Mutating a minibinder against a protein adenylyltransferase

The target is a protein adenylyltransferase, or possibly one domain of it, with this sequence: MHPVIREKIPEIGRIAARHRVKRLGVFGSATGDRFDPASSDIDFVVEFEPMAPVEHARAYFGLAEDLARAFGREVDLVELSAVRNPFFRRSVEETCRDIYAVA

The binder is a helical minibinder of 94 residues that starts as: MSKRERKKKSLDLFFDYLEEKLKRDGGKEYSLKELEEIREELVKKISKKLGVSEEEVREDSEEFFQVFLPSYIKYNAKKQNMTEEEYLKKIENQ

This is the structural model for those sequences.
Amino acid sequence: MHPVIREKIPEIGRIAARHRVKRLGVFGSATGDRFDPASSDIDFVVEFEPMAPVEHARAYFGLAEDLARAFGREVDLVELSAVRNPFFRRSVEETCRDIYAVA
Amino acid sequence: MSKRERKKKSLDLFFDYLEEKLKRDGGKEYSLKELEEIREELVKKISKKLGVSEEEVREDSEEFFQVFLPSYIKYNAKKQNMTEEEYLKKIENQ
Repeated sequence: MHPVIREKIPEIGRIAARHRVKRLGVFGSATGDRFDPASSDIDFVVEFEPMAPVEHARAYFGLAEDLARAFGREVDLVELSAVRNPFFRRSVEETCRDIYAVA
Repeated sequence: MSKRERKKKSLDLFFDYLEEKLKRDGGKEYSLKELEEIREELVKKISKKLGVSEEEVREDSEEFFQVFLPSYIKYNAKKQNMTEEEYLKKIENQ
């Protein structure tokens, strides 16, 4: 995990808790040595606590906004439950590094 | 107002107005047609509130409903003990 992400884990944890996140991880380039801290996107995989639909949408967009502010760049959020492509789902699961989880 | 600022204000209003509508209607189940009608009602209300065109608000709403609708289906399918596919078919036919 790139140091720029690792040093923000405490802040990411507070953001995740604020939006009722059950689990948050990073995948793709953010997990490898090829991550460019100046230009690379940060791909997050997220699972939320069960919520009513408006609350879920509010949490999704609020999380994306707060993470983007924390990193000073746009972020991508993927919810595994919404992924239909089994090869993409497996790729995320195999490369994912957890950064926040409710015990 | 910038496109980013407009989109943020539109989303905040969609959250508030849709939450208020669902609460006022006491858990009423909506068909897909009714959800589309609600979307258009909110588009008009937000357009008037912000002083921007309905088309701009409708554009802003697209991402919101791409997140909201699957969540709505998942939530209600679970509540009624049916699959998401079964629930979607149910509300498509109303």

The site centers on a helical stretch of the target, where P53, V54, A57, Y60 and F61 form a largely hydrophobic surface alongside H56, R58 and E65. It also includes loop residues P50 to A52 and a patch made of E79, S81, A82 and R84.

At the start, the binder's first helix lays F15 and L18 on this surface and makes salt bridges from K8, D16 and E19. Its third helix contributes E63, F64, V67, F68, S71, Y72 and Y75. Each candidate is built on the working design, the best so far, and compared with it. All structures and outcomes here are computed predictions, untested by experiment.

Candidate 1, F to Y at position 68, seems to enhance predicted affinity. Either ring rests on the target's P53 and V54, and the added hydroxyl has no evident partner. Elsewhere, binder L11 gains contact with target F61 while binder F64 leaves target A57, so the benefit may come from a resettling of the interface. Y68 enters the working design.

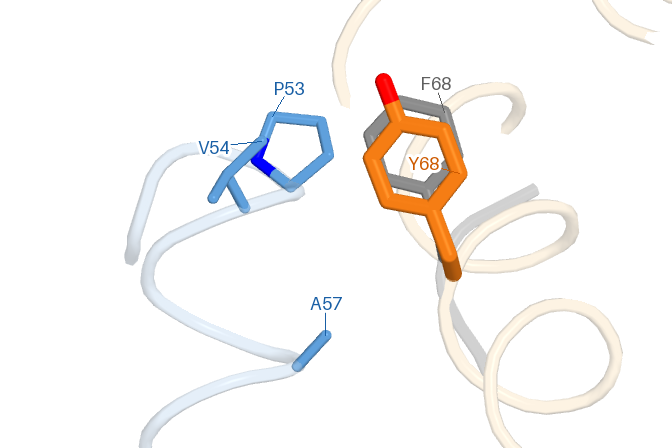
F to Y at binder position 68 beside target P53, V54 and A57, with the old side chain gray, the new one orange and target residues blue. Each close-up shows one of several predicted models, with close polar atoms joined by dashes; the discussion ignores those that don't recur across predictions.

Candidate 2 combines L to F at position 11 with D to P at position 16, and binding is expected to stay level. Phenylalanine takes over leucine's contact with target F61. Proline gives up the aspartate's salt bridge to target R58 and only grazes that residue, which suggests the bridge is dispensable. Neither mutation is kept.

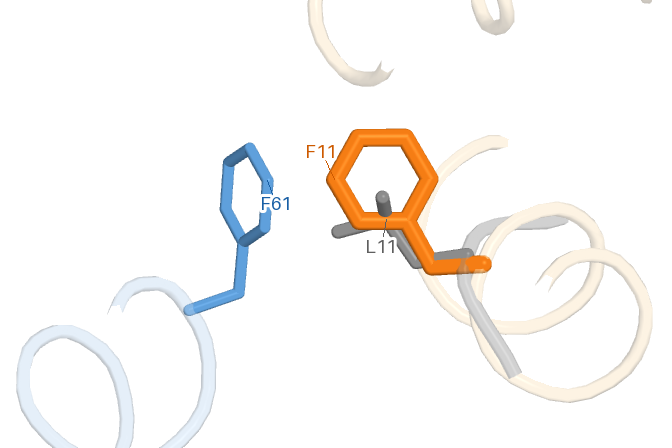
L to F at binder position 11, beside target F61.

Candidate 3 carries S to T at position 71 and K to Y at position 74, and its modelled complex is far looser. Threonine preserves serine's packing on target P53 and H56 and its hydrogen bond to H56. Tyrosine loses the lysine's hydrogen bond to target S81, while binder E84 gains a salt bridge to target R84. The lost bond or the extra bulk at either position could be responsible. Both mutations are dropped.

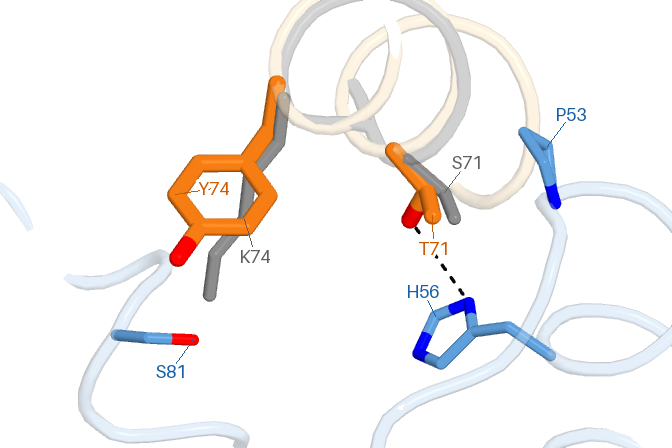
S to T at binder position 71 and K to Y at position 74, with target P53, H56 and S81.

In candidate 4, L to T at position 11 and Y to E at position 17 make the binder less sticky in the model. The shorter, more polar threonine loses leucine's hold on target F61, a plausible cause. Position 17 has no lasting target contact either way, though it could affect the binder's own fold. The working design stands.

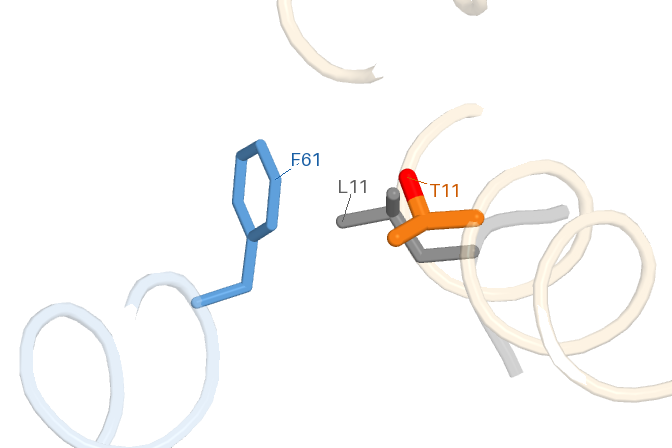
L to T at binder position 11, beside target F61.

Candidate 5, F to E at position 15 with S to K at position 71, sharply reduces predicted affinity. The phenylalanine covers target V54, A57 and R58, and the serine sits against P53 and H56, but neither charged replacement holds a contact. The binder shifts, its E19 losing packing on target V54 and its Y75 on target M51. Charge probably suits these close-packed spots poorly, and the pair is discarded.

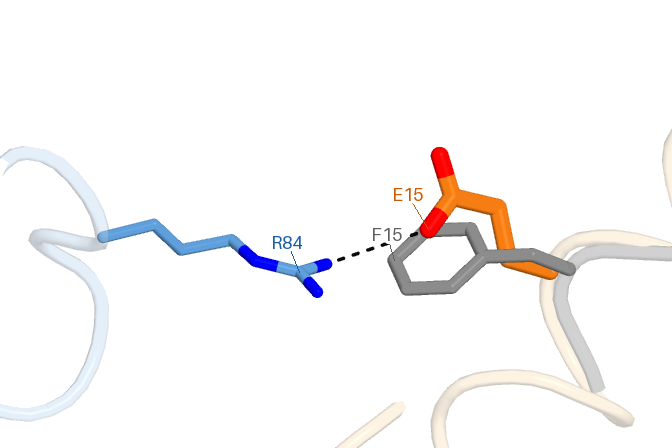
F to E at binder position 15, with the old binder laid onto the new pose and target R84 drawn.

Candidate 6, E to R at position 19 with Y to Q at position 68, seems to diminish predicted affinity greatly. The binder cannot be placed reliably, so its new contacts are unknown. Arginine puts a positive charge where glutamate pairs with target R58, and glutamine removes the ring lying on target P53 and V54. Either could do the damage, and neither is kept.

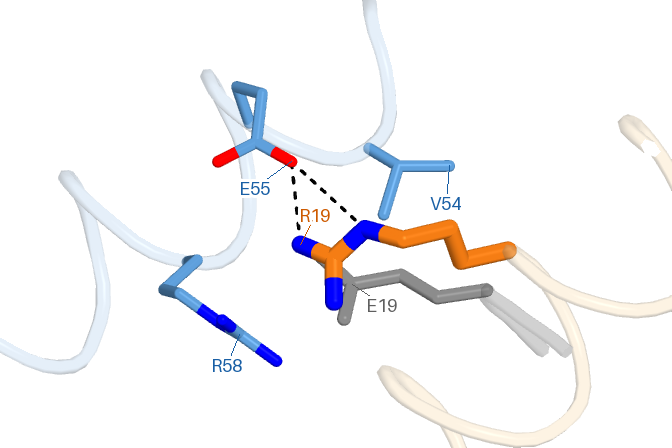
E to R at binder position 19, with target V54, E55 and R58.

With candidate 7, S to D at position 71, binding is expected to decrease. Aspartate still touches target H56 but loses the hydrogen bond to it and the packing on P53. Binder F64 replaces V67 against target A57, and binder K8 gains packing on target E65. Since this mutation comes alone, it suggests that a larger, charged group fits position 71 badly. Serine stays.

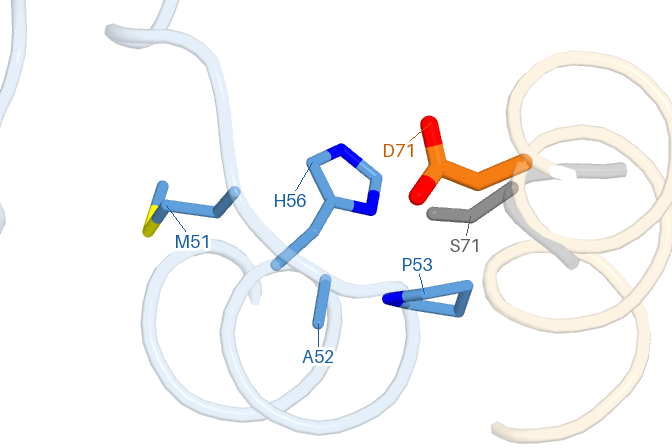
S to D at binder position 71, with target M51, A52, P53 and H56.

Candidate 8 bears P to H at position 70 and S to A at position 71, and its complex is predicted to be tighter. Where proline has no stable contact, histidine lies against target S81 and A82 and hydrogen bonds to S81. Alanine keeps the packing on target P53 and H56 without serine's hydrogen bond. The gain may reflect the new contacts or a steadier third helix, since both replacements are more at home in helices. Both join the working design.

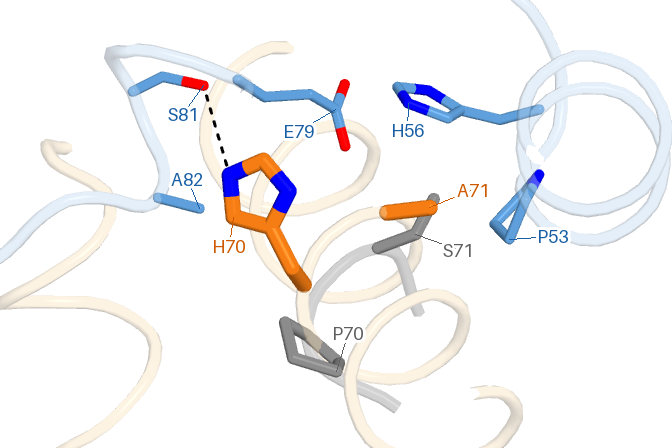
P to H at binder position 70 and S to A at position 71, with target P53, H56, E79, S81 and A82.

In candidate 9, S to A at position 47 and I to V at position 73 leave the modelled binder no more or less sticky. These positions, in the second and third helices, do not engage the target before or after. The mutations are set aside.

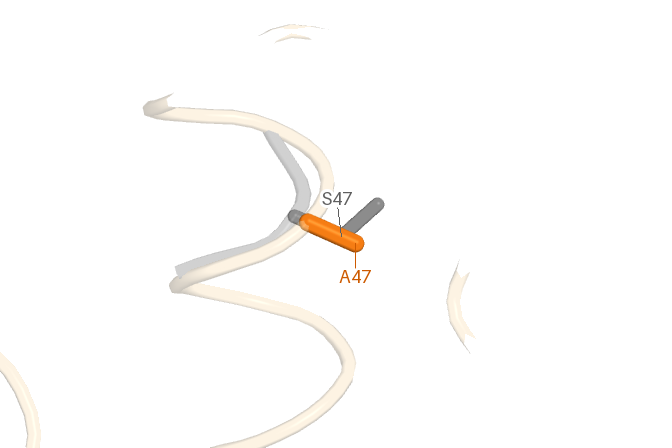
S to A at binder position 47, with no target residue near enough to draw.

Candidate 10, R to N at position 39 with E to K at position 62, is neutral for predicted affinity. A charge disappears from the second helix and another reverses in the third, but neither has a consistent partner on the target. Nothing is carried forward.

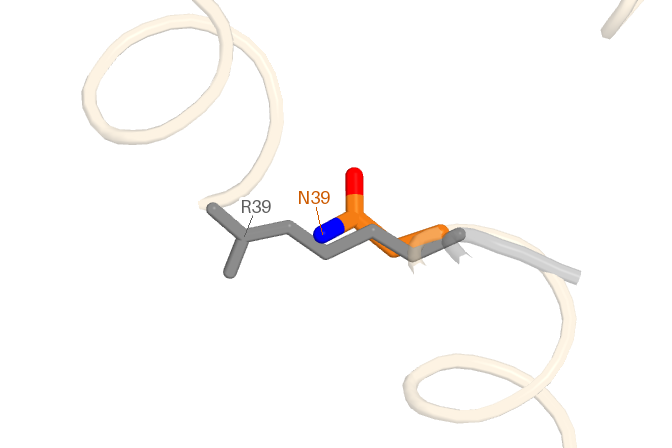
R to N at binder position 39, with no target residue in drawing range.

Candidate 11, L to V at position 11, seems to leave predicted affinity intact. Valine still reaches target F61, as leucine and phenylalanine do and the similarly sized threonine does not. Hydrophobic character therefore appears to matter more here than size. Leucine remains.

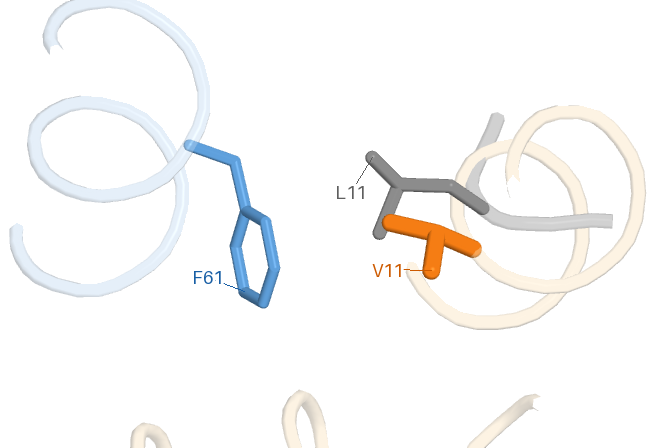
L to V at binder position 11, beside target F61.

With candidate 12, H to Q at position 70, binding is expected to match the working design. Glutamine touches target A82 but gives up both the packing and the hydrogen bond at S81. That bond thus looks nonessential, and is unlikely to explain the gain in candidate 8 by itself. Histidine is retained.

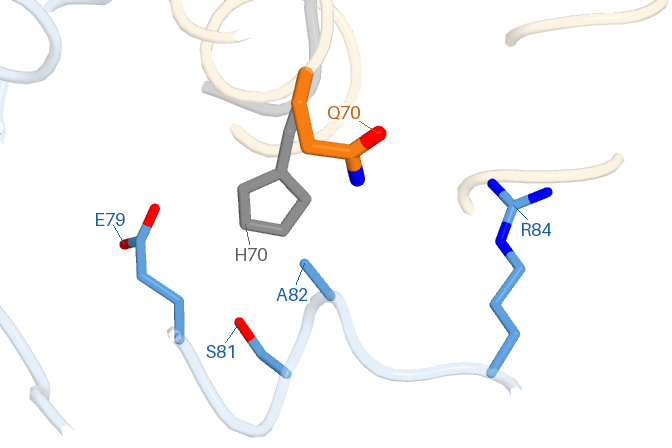
H to Q at binder position 70, with target E79, S81, A82 and R84.

Candidate 13 has F to M at position 15 and V to I at position 67, and its computed complex is much looser. Methionine stays on target R58, adding a backbone hydrogen bond, but no longer covers V54 and A57. Isoleucine meets target A57, Y60 and F61 just as valine does. Binder F64 gains target A57 and binder K74 bonds to target S81, while binder H70 and Y75 lose packing on target S81 and M51, respectively. The missing ring is a likely cause, though crowding by isoleucine is also possible. Both are dropped.

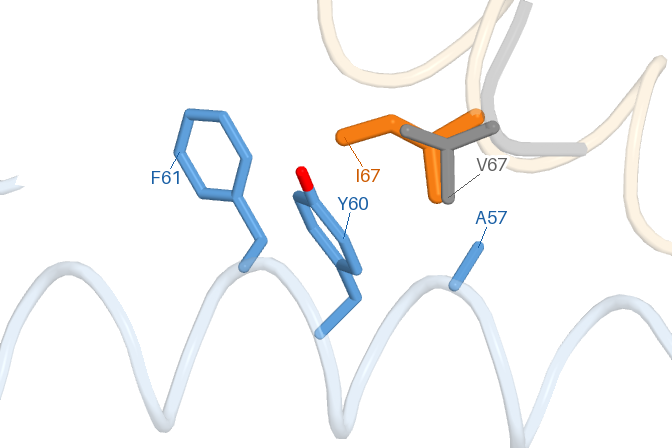
V to I at binder position 67, with target A57, Y60 and F61.

In candidate 14, R to Q at position 4 and E to D at position 19 leave the binder about as sticky in the model. Position 4 does not engage the target. Aspartate, though shorter, preserves the contact with target V54 and the salt bridge to R58, so either acid seems to serve. The working design is unchanged.

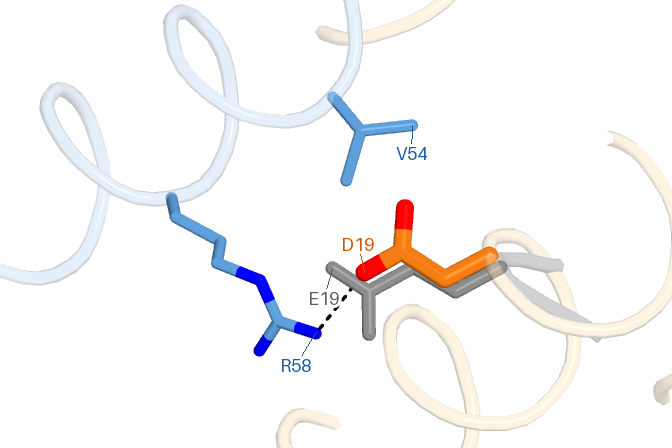
E to D at binder position 19, with target V54 and R58.

Candidate 15, R to K at position 4 with E to M at position 84, enhances predicted affinity. Position 4 still lacks a target partner, and position 84, in the binder's fourth helix, only brushes target S81 before and after. Binder H70 gains a hydrogen bond to the backbone of target A82, but the mutated residues' own contacts do not explain the improvement. Both mutations are adopted.

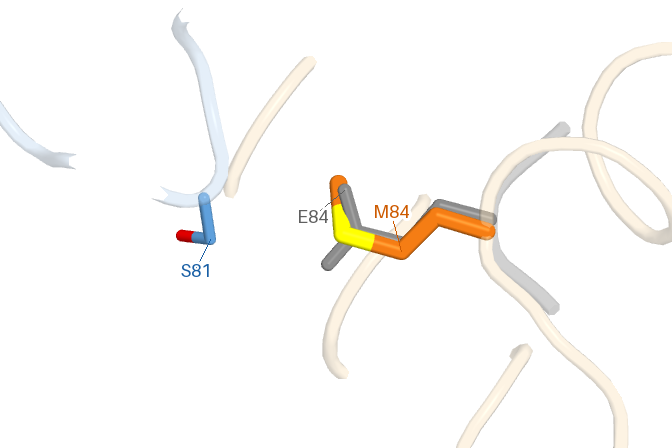
E to M at binder position 84, beside target S81.

Candidate 16, E to R at position 63, appears to preserve predicted affinity. Arginine, like glutamate, hydrogen bonds to target Y60 and leans on F61. Both offer a nonpolar stem with a polar tip, and the sign of the charge seems unimportant. Glutamate stays.

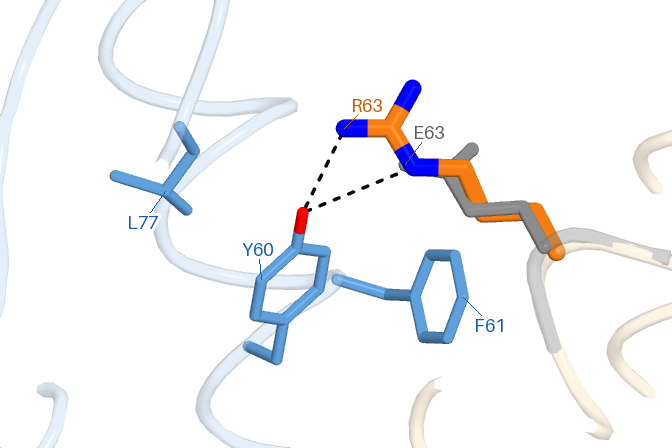
E to R at binder position 63, with target Y60, F61 and L77.

With candidate 17, L to R at position 22 and E to D at position 63, binding is expected to hold level. Arginine loses leucine's faint touch on target V54, and aspartate keeps target F61 but drops the hydrogen bond to Y60. Binder E19 releases target V54 and R58 while binder D16 takes up the R58 salt bridge, perhaps compensating. Neither mutation is kept.

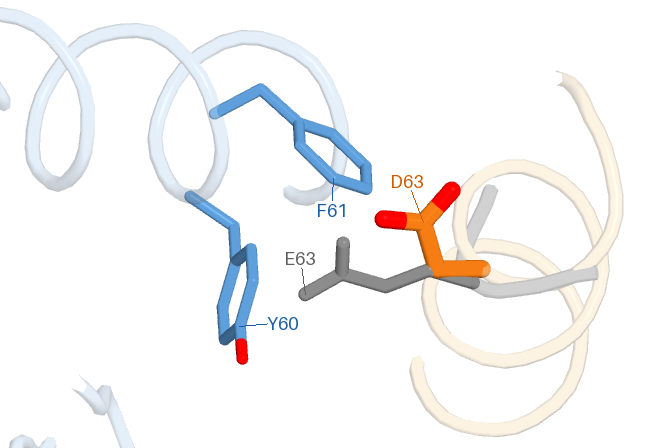
E to D at binder position 63, with target Y60 and F61.

Candidate 18 bears F to E at position 15 and V to L at position 67, and its complex is predicted to be far looser. No reliable placement of the binder emerges. In the working design, these residues together cover target V54, A57, R58, Y60 and F61. A carboxylate probably cannot stand in for the ring, echoing candidate 5, although leucine may add to the harm. The pair is discarded.

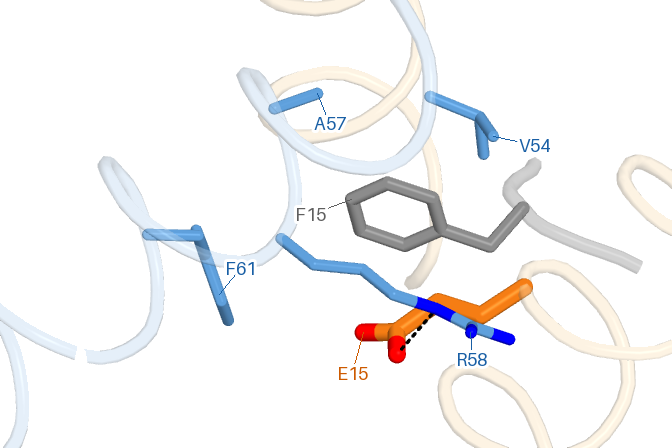
F to E at binder position 15, with target V54, A57, R58 and F61.

In candidate 19, F to Y at position 15 and M to H at position 84 render the modelled binder less sticky. Tyrosine keeps target A57 and R58 and hydrogen bonds to the A57 backbone, but loses V54 and F61. Histidine loses methionine's slight contact with target S81. Binder H70 gives up target E79 and its bond to the A82 backbone, while binder F64 gains target A57. Trading hydrophobic coverage for a polar bond may be unfavorable, though the mutations cannot be separated. Neither is adopted.

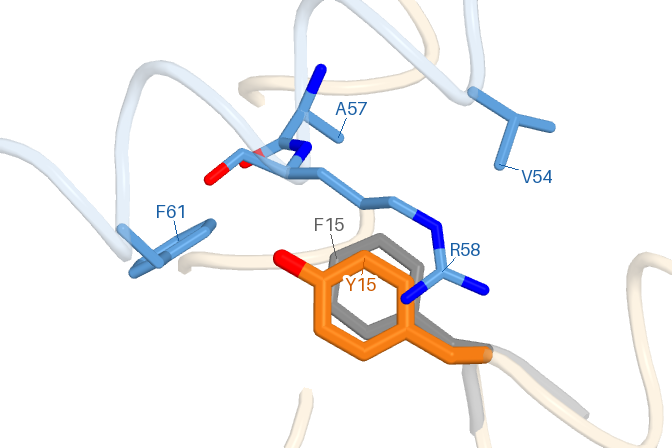
F to Y at binder position 15, with target V54, A57, R58 and F61.

The best design overall is candidate 15, which differs from the start by K4, Y68, H70, A71 and M84. It is predicted to bind far better than the starting design, with a confidently modelled interface. Its sequence is: MSKKERKKKSLDLFFDYLEEKLKRDGGKEYSLKELEEIREELVKKISKKLGVSEEEVREDSEEFFQVYLHAYIKYNAKKQNMTMEEYLKKIENQ

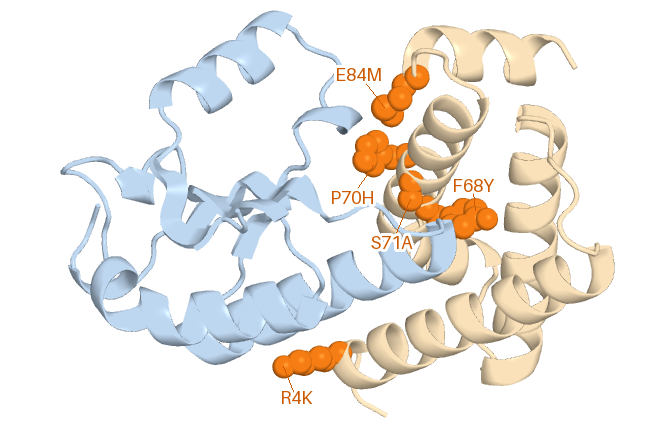
The whole final complex, with the target pale blue, the binder pale orange and side chains that differ from the start as orange spheres.

The predictions favor a binder that covers the target's hydrophobic surface from P53 to F61. On the binder's first helix, that means phenylalanine at 15, a hydrophobic residue at 11 for target F61, and an acid at 19 or 16 for target R58. On the third, they favor valine at 67, tyrosine over phenylalanine at 68, histidine or glutamine at 70 reaching target A82, and a very small, uncharged residue such as alanine at 71. Binder L18, F64, Y72 and Y75 complete the interface but are never varied. Position 63 accepts either charge, and K4 with M84 is favored as a pair for unclear reasons.

The clearest thing the predictions disfavor is aspartate at 71. With less certainty, because these changes come paired with others, they also argue against replacing F15, enlarging the residues at 67 or 71, making 11 polar, putting a positive charge at 19, or removing the ring at 68.